# A helical minibinder on an IrrE N-terminal-like domain

The surface covered by this binder is a patch of β-strands and adjoining loops, where exposed aliphatic side chains lie next to acidic ones. It belongs to an IrrE N-terminal-like domain-containing protein from Oscillospiraceae, of which the sequence here may be a single domain.

Target sequence: MERFKSAADALVERFHTADPFALCGFLDVELLELPLPARIRGFYASPLGVPIVYLNSGLSDPKERAAVCAHELGHALLHTGYNSFFLKQSTDFVTARYEREADLFAGFLLLDRQTLADCRANGWTVEQVSRYTALPPRVVEQCLRERGPV

Starting design, 77 residues: MTKEQREELLRDIDEMKLTSPEDVQRLIDALENAPYGKDPAIKRLVDWLKSIAPMPNPSVENTLKRFIKKYLRMLNQ

This is the structural model for those sequences.
């Protein structure tokens, strides 16, 4: 828990942005947008030892694009050598843990202190925040609990 | 593959157009026909280029070039 929150917070402090596309540039992680099967929104791999975040070019919603990019960036930072394309079809414990960790990283990155303050000022529910951010409701709920119970 | 061959290839990558499937196929053919074409590292690059399921387009050209150059720079360490 603290590892993923700390990783996200450190990036925002270092680079002064929570924008996952800008962060890919600052961290020298390649971002490649390609036509992919509709069920695959994005994935991370390091072919030939070079880390790449892949994004489905068919994603048109900017919030969904950001959420997917942040998730895959989480793999680039936390799971060196992981190929999420093939392993997203797996049910083993390692795959499930890595996907949860990437989700939490994306949640802490995108639900930063300012974003949470805005959501609270508007009185948004977990479901409304989830729709606004394109993050899973369970991730939103976890991040709200960890960043500020009030 | 020699340092001189690598530097020449890096320059060629900078100058070439990689915006279409035909462009990528020309690169594959050039790599396979080069004096270093049997180098295992170059064969791995060719295999990756063949495996990119989506077709290249103008918006991904610079990313594709950066990827290839990063890989080539890693080889001569």

The target's strands present Leu32, Leu34, Ile52 and Tyr54, and a largely nonpolar loop runs from Pro47 to Val50. Beside them, Asp28 and Glu30 supply negative charge. The binder meets this surface with its third and fourth helices.

All structures and changes in binding described here are computed, and none has been measured. Each variant is made from the best design so far and compared with it, and its replacements are carried forward only where stated.

## p.Leu45Phe + p.Tyr71Phe

Phenylalanine replaces binder Leu45, which grazes target Leu48 from helix 3, and Tyr71, which rests against the same leucine from helix 4. The pair is predicted to be strongly deleterious. No reliable bound arrangement emerges, so crowding at position 45 cannot be distinguished from loss of the tyrosine hydroxyl.

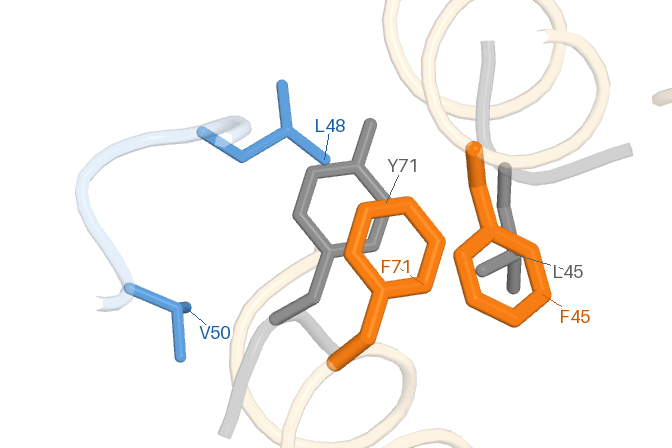
The replacements p.Leu45Phe + p.Tyr71Phe near target Leu48 and Val50, with old side chains in gray, new ones in orange and target residues in blue. Here and below, any dashes link polar atoms that lie close in one sampled model; the description keeps to bonds found in a majority of the models.

## p.Val60Met + p.Arg66Glu

On binder helix 4, Val60 touches target Leu32, and Arg66 forms a salt bridge with target Glu30. With methionine and glutamate in their places, the modelled interaction gets much weaker, and the binder's placement is uncertain. Repulsion between the glutamates is a likely cause, although the longer methionine may also fit poorly.

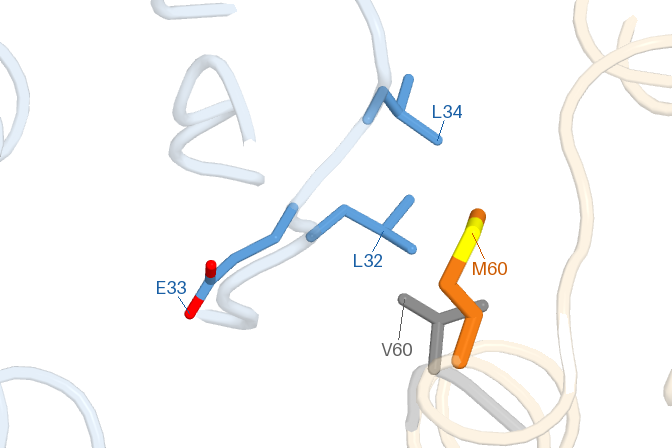
The site of p.Val60Met, with target Leu32, Glu33 and Leu34.

## p.Leu45Phe + p.Lys70Asp

Binder Leu45 only brushes target Leu48, whereas Lys70, on helix 4, pairs with the charges of target Asp28 and Glu30, hydrogen-bonds to the Asp28 backbone and lies along Glu30 and Val50. This variant comes out far behind in the prediction, without a dependable complex. Aspartate would bring negative charge to an acidic patch, but the phenylalanine could share the blame.

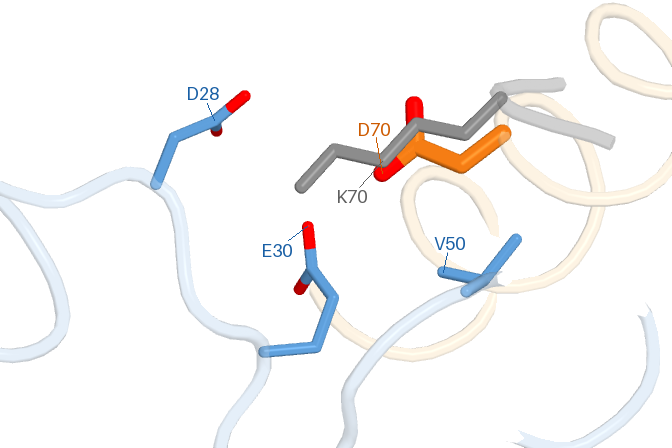
A view of p.Lys70Asp laid onto the earlier design's pose, with target Asp28, Glu30 and Val50.

## p.Thr63Met + p.Phe67Val

On helix 4, binder Thr63 contacts target Glu30 and Leu32 and hydrogen-bonds to the Leu31 backbone. A turn further on, Phe67 covers target Pro47, Leu48, Val50 and Ile52. Replacing both is predicted to be neutral.

Met63 keeps only target Leu32, and Val67 gives up the loop to touch target Glu30 and Ile52. Meanwhile, binder Trp48 gains a hydrogen bond to target Tyr54, and binder Leu64 reaches Leu32. These gains may offset the losses.

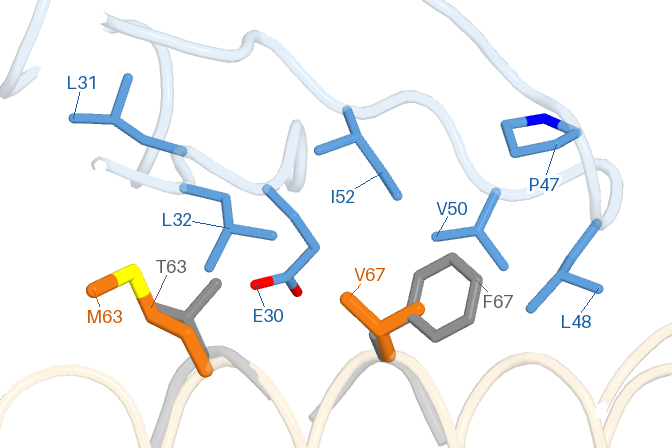
The pair p.Thr63Met + p.Phe67Val among target Glu30, Leu31, Leu32, Pro47, Leu48, Val50 and Ile52.

## p.Arg44Met + p.Phe67Trp

Methionine replaces binder Arg44, which skims target Leu48 from helix 3, and tryptophan replaces Phe67 against the target's nonpolar loop and Ile52. The modelled interaction weakens sharply, and no trustworthy arrangement is found. The indole may be too large for this central site, though the effect of losing the arginine cannot be separated out.

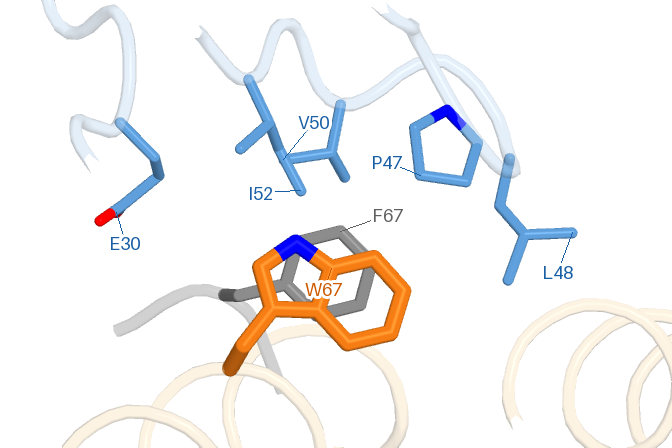
The site of p.Phe67Trp, with target Glu30, Pro47, Leu48, Val50 and Ile52.

## p.Phe67Tyr

This replacement adds a hydroxyl to the binder ring that covers target Pro47, Leu48, Val50 and Ile52. It is predicted to be beneficial, and the variant becomes the best design so far.

Tyr67 retains those contacts, adds target Glu30 and hydrogen-bonds to the Val50 backbone. Binder Arg44 now leans on target Leu48 and bonds to the Pro47 backbone, and binder Trp48 bonds to target Tyr54, while binder Met74 leaves target Gly49. The gain plausibly comes from giving the loop backbone polar partners while preserving the ring's packing.

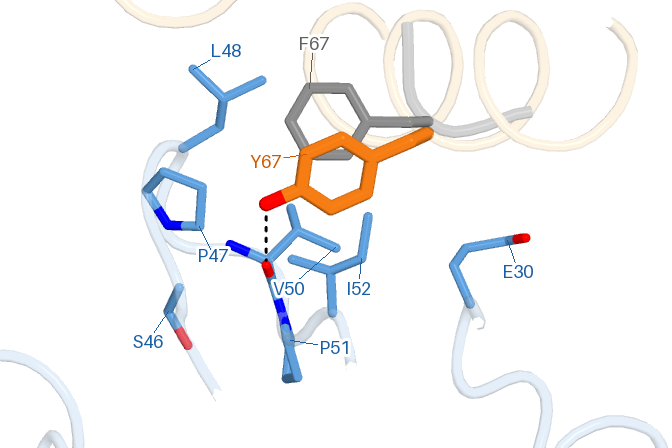
A view of p.Phe67Tyr with target Glu30, Ser46, Pro47, Leu48, Val50, Pro51 and Ile52.

## p.Tyr71Glu + p.Met74Phe

Toward the end of helix 4, binder Tyr71 and Met74 lie against target Leu48 and Val50, respectively. Glutamate and phenylalanine here leave the variant far behind in the prediction, with no well-defined complex. A carboxylate is probably a poor neighbour for leucine, and a rigid ring may fit less readily than methionine.

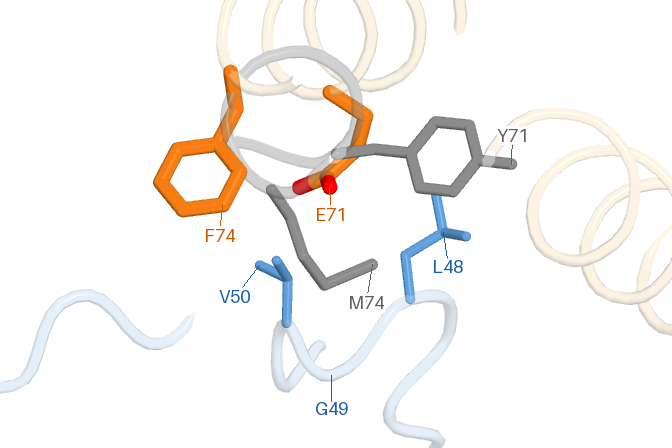
The pair p.Tyr71Glu + p.Met74Phe beside target Leu48, Gly49 and Val50.

## p.Ile52Glu + p.Tyr67Leu

The binder's own Ile52, on helix 3, lightly touches target Leu34, while Tyr67 spans the strands and loop and bonds to the target's Val50 backbone. Together the replacements are predicted to be highly deleterious. With no reliable pose to inspect, both a charge near Leu34 and a poor fit of leucine at 67 remain possible causes.

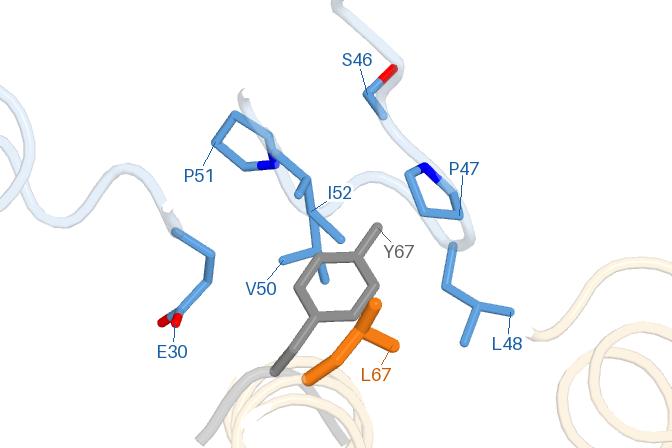
The site of p.Tyr67Leu, with target Glu30, Ser46, Pro47, Leu48, Val50, Pro51 and Ile52.

## p.Lys70Asp + p.Met74Trp

Binder Lys70, the partner of target Asp28 and Glu30, becomes aspartate, and Met74, against target Val50, becomes tryptophan. The modelled interaction gets far weaker, and the binder cannot be placed with confidence. Charge repulsion is again a reasonable inference, with the bulk of tryptophan a possible further burden.

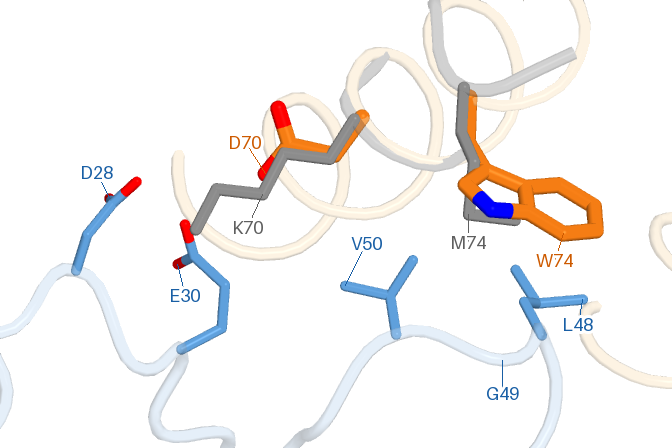
The pair p.Lys70Asp + p.Met74Trp laid onto the earlier design's pose, with target Asp28, Glu30, Leu48, Gly49 and Val50.

## p.Tyr71Val

A small branched side chain takes the place of binder Tyr71, whose ring rests on target Leu48. The variant comes out behind in the prediction. Val71 touches target Leu48 and Val50, but binder Arg44 and Tyr67 both lose Leu48, and Arg44 loses its bond to the target's Pro47 backbone. The tyrosine may therefore help hold its neighbours against the loop.

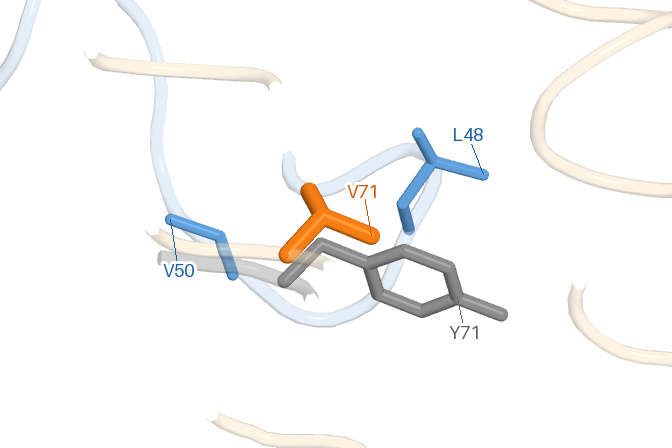
A view of p.Tyr71Val beside target Leu48 and Val50.

## p.Lys70Asn

Binder Lys70, which bridges target Asp28 and Glu30, changes to the shorter, uncharged asparagine. This alone is predicted to be strongly deleterious, leaving no credible bound arrangement. Since no negative charge is introduced, losing lysine's positive charge and reach appears sufficient, which could also account for both variants carrying aspartate here.

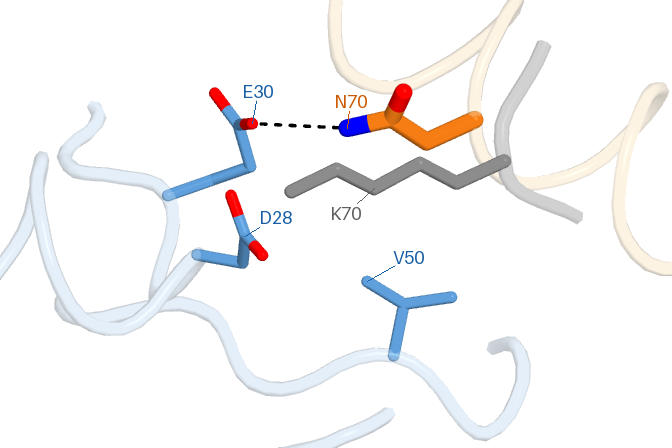
The site of p.Lys70Asn, with target Asp28, Glu30 and Val50.

## p.Thr19Ala

Thr19 lies in a binder loop and makes no lasting contact with the target. The modelled interaction is essentially unchanged by its replacement. Alanine also stays clear of the target, which probably explains the lack of effect.

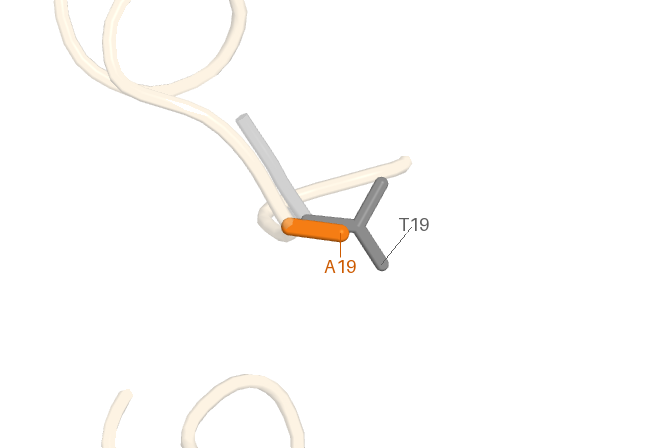
The site of p.Thr19Ala, with no target residue near enough to be drawn.

## p.Pro56Val + p.Tyr67Ile

Valine replaces binder Pro56, a loop residue without persistent target contact. Isoleucine replaces Tyr67, which covers target Glu30, Ile52 and the nonpolar loop and bonds to the Val50 backbone. The variant comes out far ahead in the prediction, and both replacements pass into the best design so far.

Ile67 touches just target Glu30 and Ile52. Binder Trp48 now also reaches target Ile52, and binder Met74 moves from target Val50 to Gly49. A compact, β-branched residue may let the helices seat better on the strands, outweighing the lost hydrogen bond. Yet valine at 67 touched the same residues in a neutral variant, so these contacts are not the whole explanation. Val56 makes no steady contact but could alter the binder's loop, and neither replacement can be credited alone.

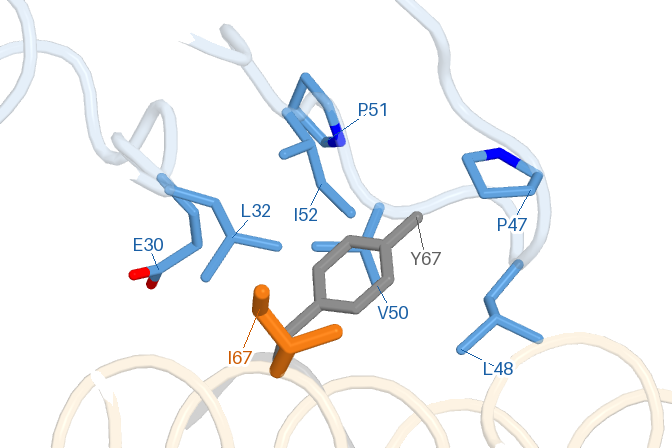
A view of p.Tyr67Ile with target Glu30, Leu32, Pro47, Leu48, Val50, Pro51 and Ile52.

## p.Trp48Phe

From helix 3, binder Trp48 presses against target Pro47, Leu48 and Ile52 and hydrogen-bonds to Tyr54. Phenylalanine finishes level with it in the prediction, and tryptophan stays. The smaller ring keeps the nonpolar contacts without the hydrogen bond, suggesting that packing is this position's main contribution.

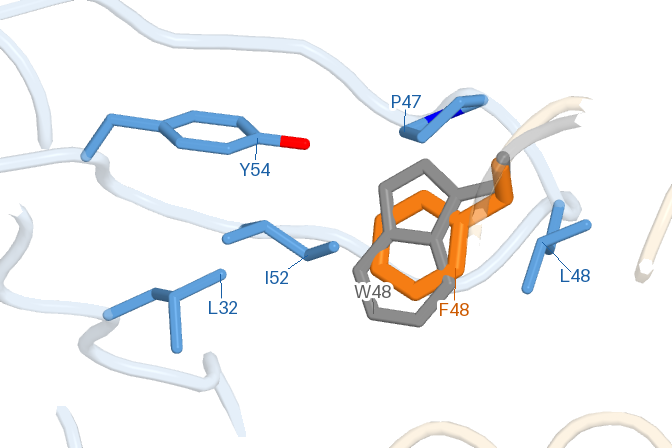
The site of p.Trp48Phe, with target Leu32, Pro47, Leu48, Ile52 and Tyr54.

## p.Lys70His

Histidine replaces binder Lys70, which pairs with target Asp28 and Glu30 and lies along Val50. The modelled interaction gets weaker. His70 hydrogen-bonds to Glu30 and still touches Val50, and binder Ile67 gains target Leu32, but the salt bridges and the bond to Asp28 disappear. A shorter, mostly uncharged imidazole seems able to do only part of lysine's work.

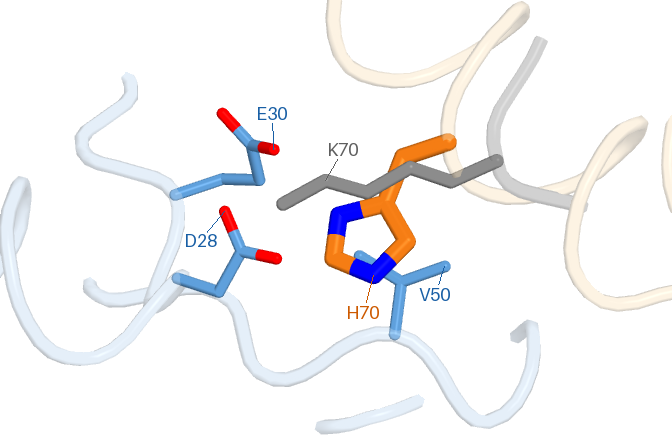
A view of p.Lys70His with target Asp28, Glu30 and Val50.

## p.Val60Phe + p.Arg66Trp

Aromatic residues replace binder Val60, which now contacts target Leu32 and Leu34, and Arg66, which is paired with target Glu30. The combination is predicted to be severely deleterious, and no reliable complex results. Crowding by either ring is plausible, and the lost salt bridge might contribute.

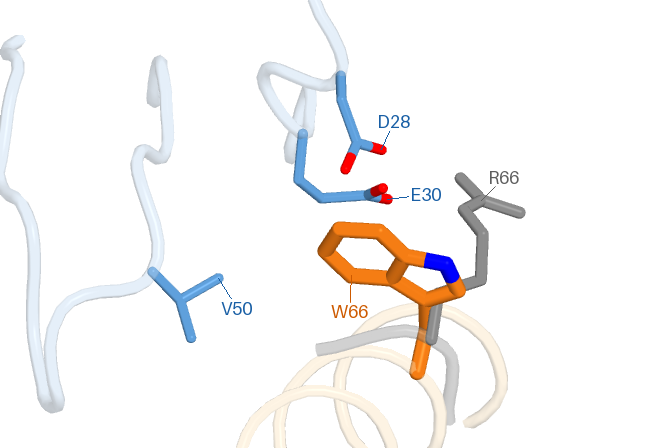
The site of p.Arg66Trp, with target Asp28, Glu30 and Val50.

## p.Ile52Leu + p.Arg66Ala

Binder Ile52, now resting on target Leu34, becomes leucine, while Arg66, salt-bridged to target Glu30, is shortened to alanine. The change is predicted to be neutral and is not kept. Leu52 only grazes target Leu32 and Leu34, and Ala66 scarcely reaches Glu30. The salt bridge thus looks dispensable, so the earlier losses involving position 66 more likely reflect repulsion, bulk or the accompanying replacements of Val60.

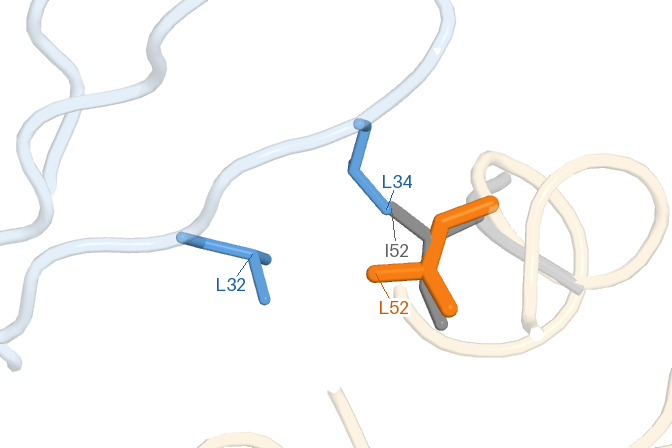
A view of p.Ile52Leu beside target Leu32 and Leu34.

## The resulting design

The best design overall carries p.Pro56Val + p.Phe67Ile relative to the start, and comes out far ahead of it in the prediction, with a confidently modelled interface.

Final sequence: MTKEQREELLRDIDEMKLTSPEDVQRLIDALENAPYGKDPAIKRLVDWLKSIAPMVNPSVENTLKRIIKKYLRMLNQ

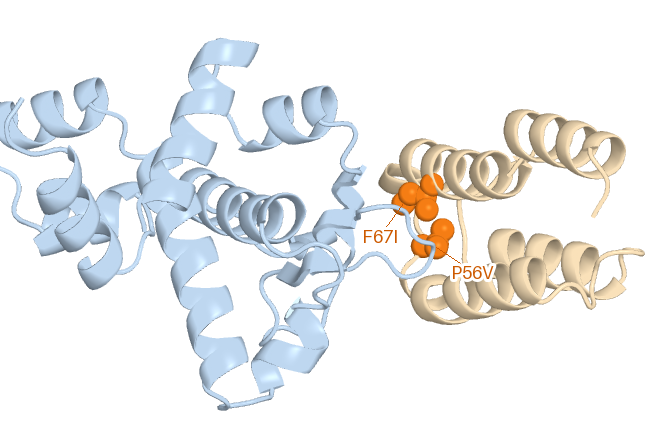
The whole final complex, with the target in pale blue, the binder in pale orange and the side chains of p.Pro56Val + p.Phe67Ile as orange spheres.

## What this target wants from a binder

The predictions most clearly favor a long, positively charged side chain at binder position 70, facing target Asp28 and Glu30. Lysine fills that role, histidine falls short and asparagine falls much shorter. Nearby Arg66 appears less important, so salt bridges to the same patch need not be equally valuable.

The nonpolar part of the interface centres on binder positions 48, 67 and 71. Position 48 accepts tryptophan or phenylalanine against target Pro47, Leu48 and Ile52. At 67, tyrosine is preferred to phenylalanine, but the strongest predicted binding comes with the compact isoleucine, accompanied by Val56. At 71, tyrosine is favored over valine against target Leu48. Binder Ile52, Met55, Val60, Thr63 and Leu64 extend the packing across target Leu32 and Leu34 to Leu36, though their individual contributions are unresolved.

The predictions argue against acidic side chains facing either the acidic patch or the exposed leucines, and against added bulk at binder positions 45, 60, 66 and 74 or tryptophan at 67. These cautions all rest on paired replacements, so they are less certain than the preference for lysine at 70.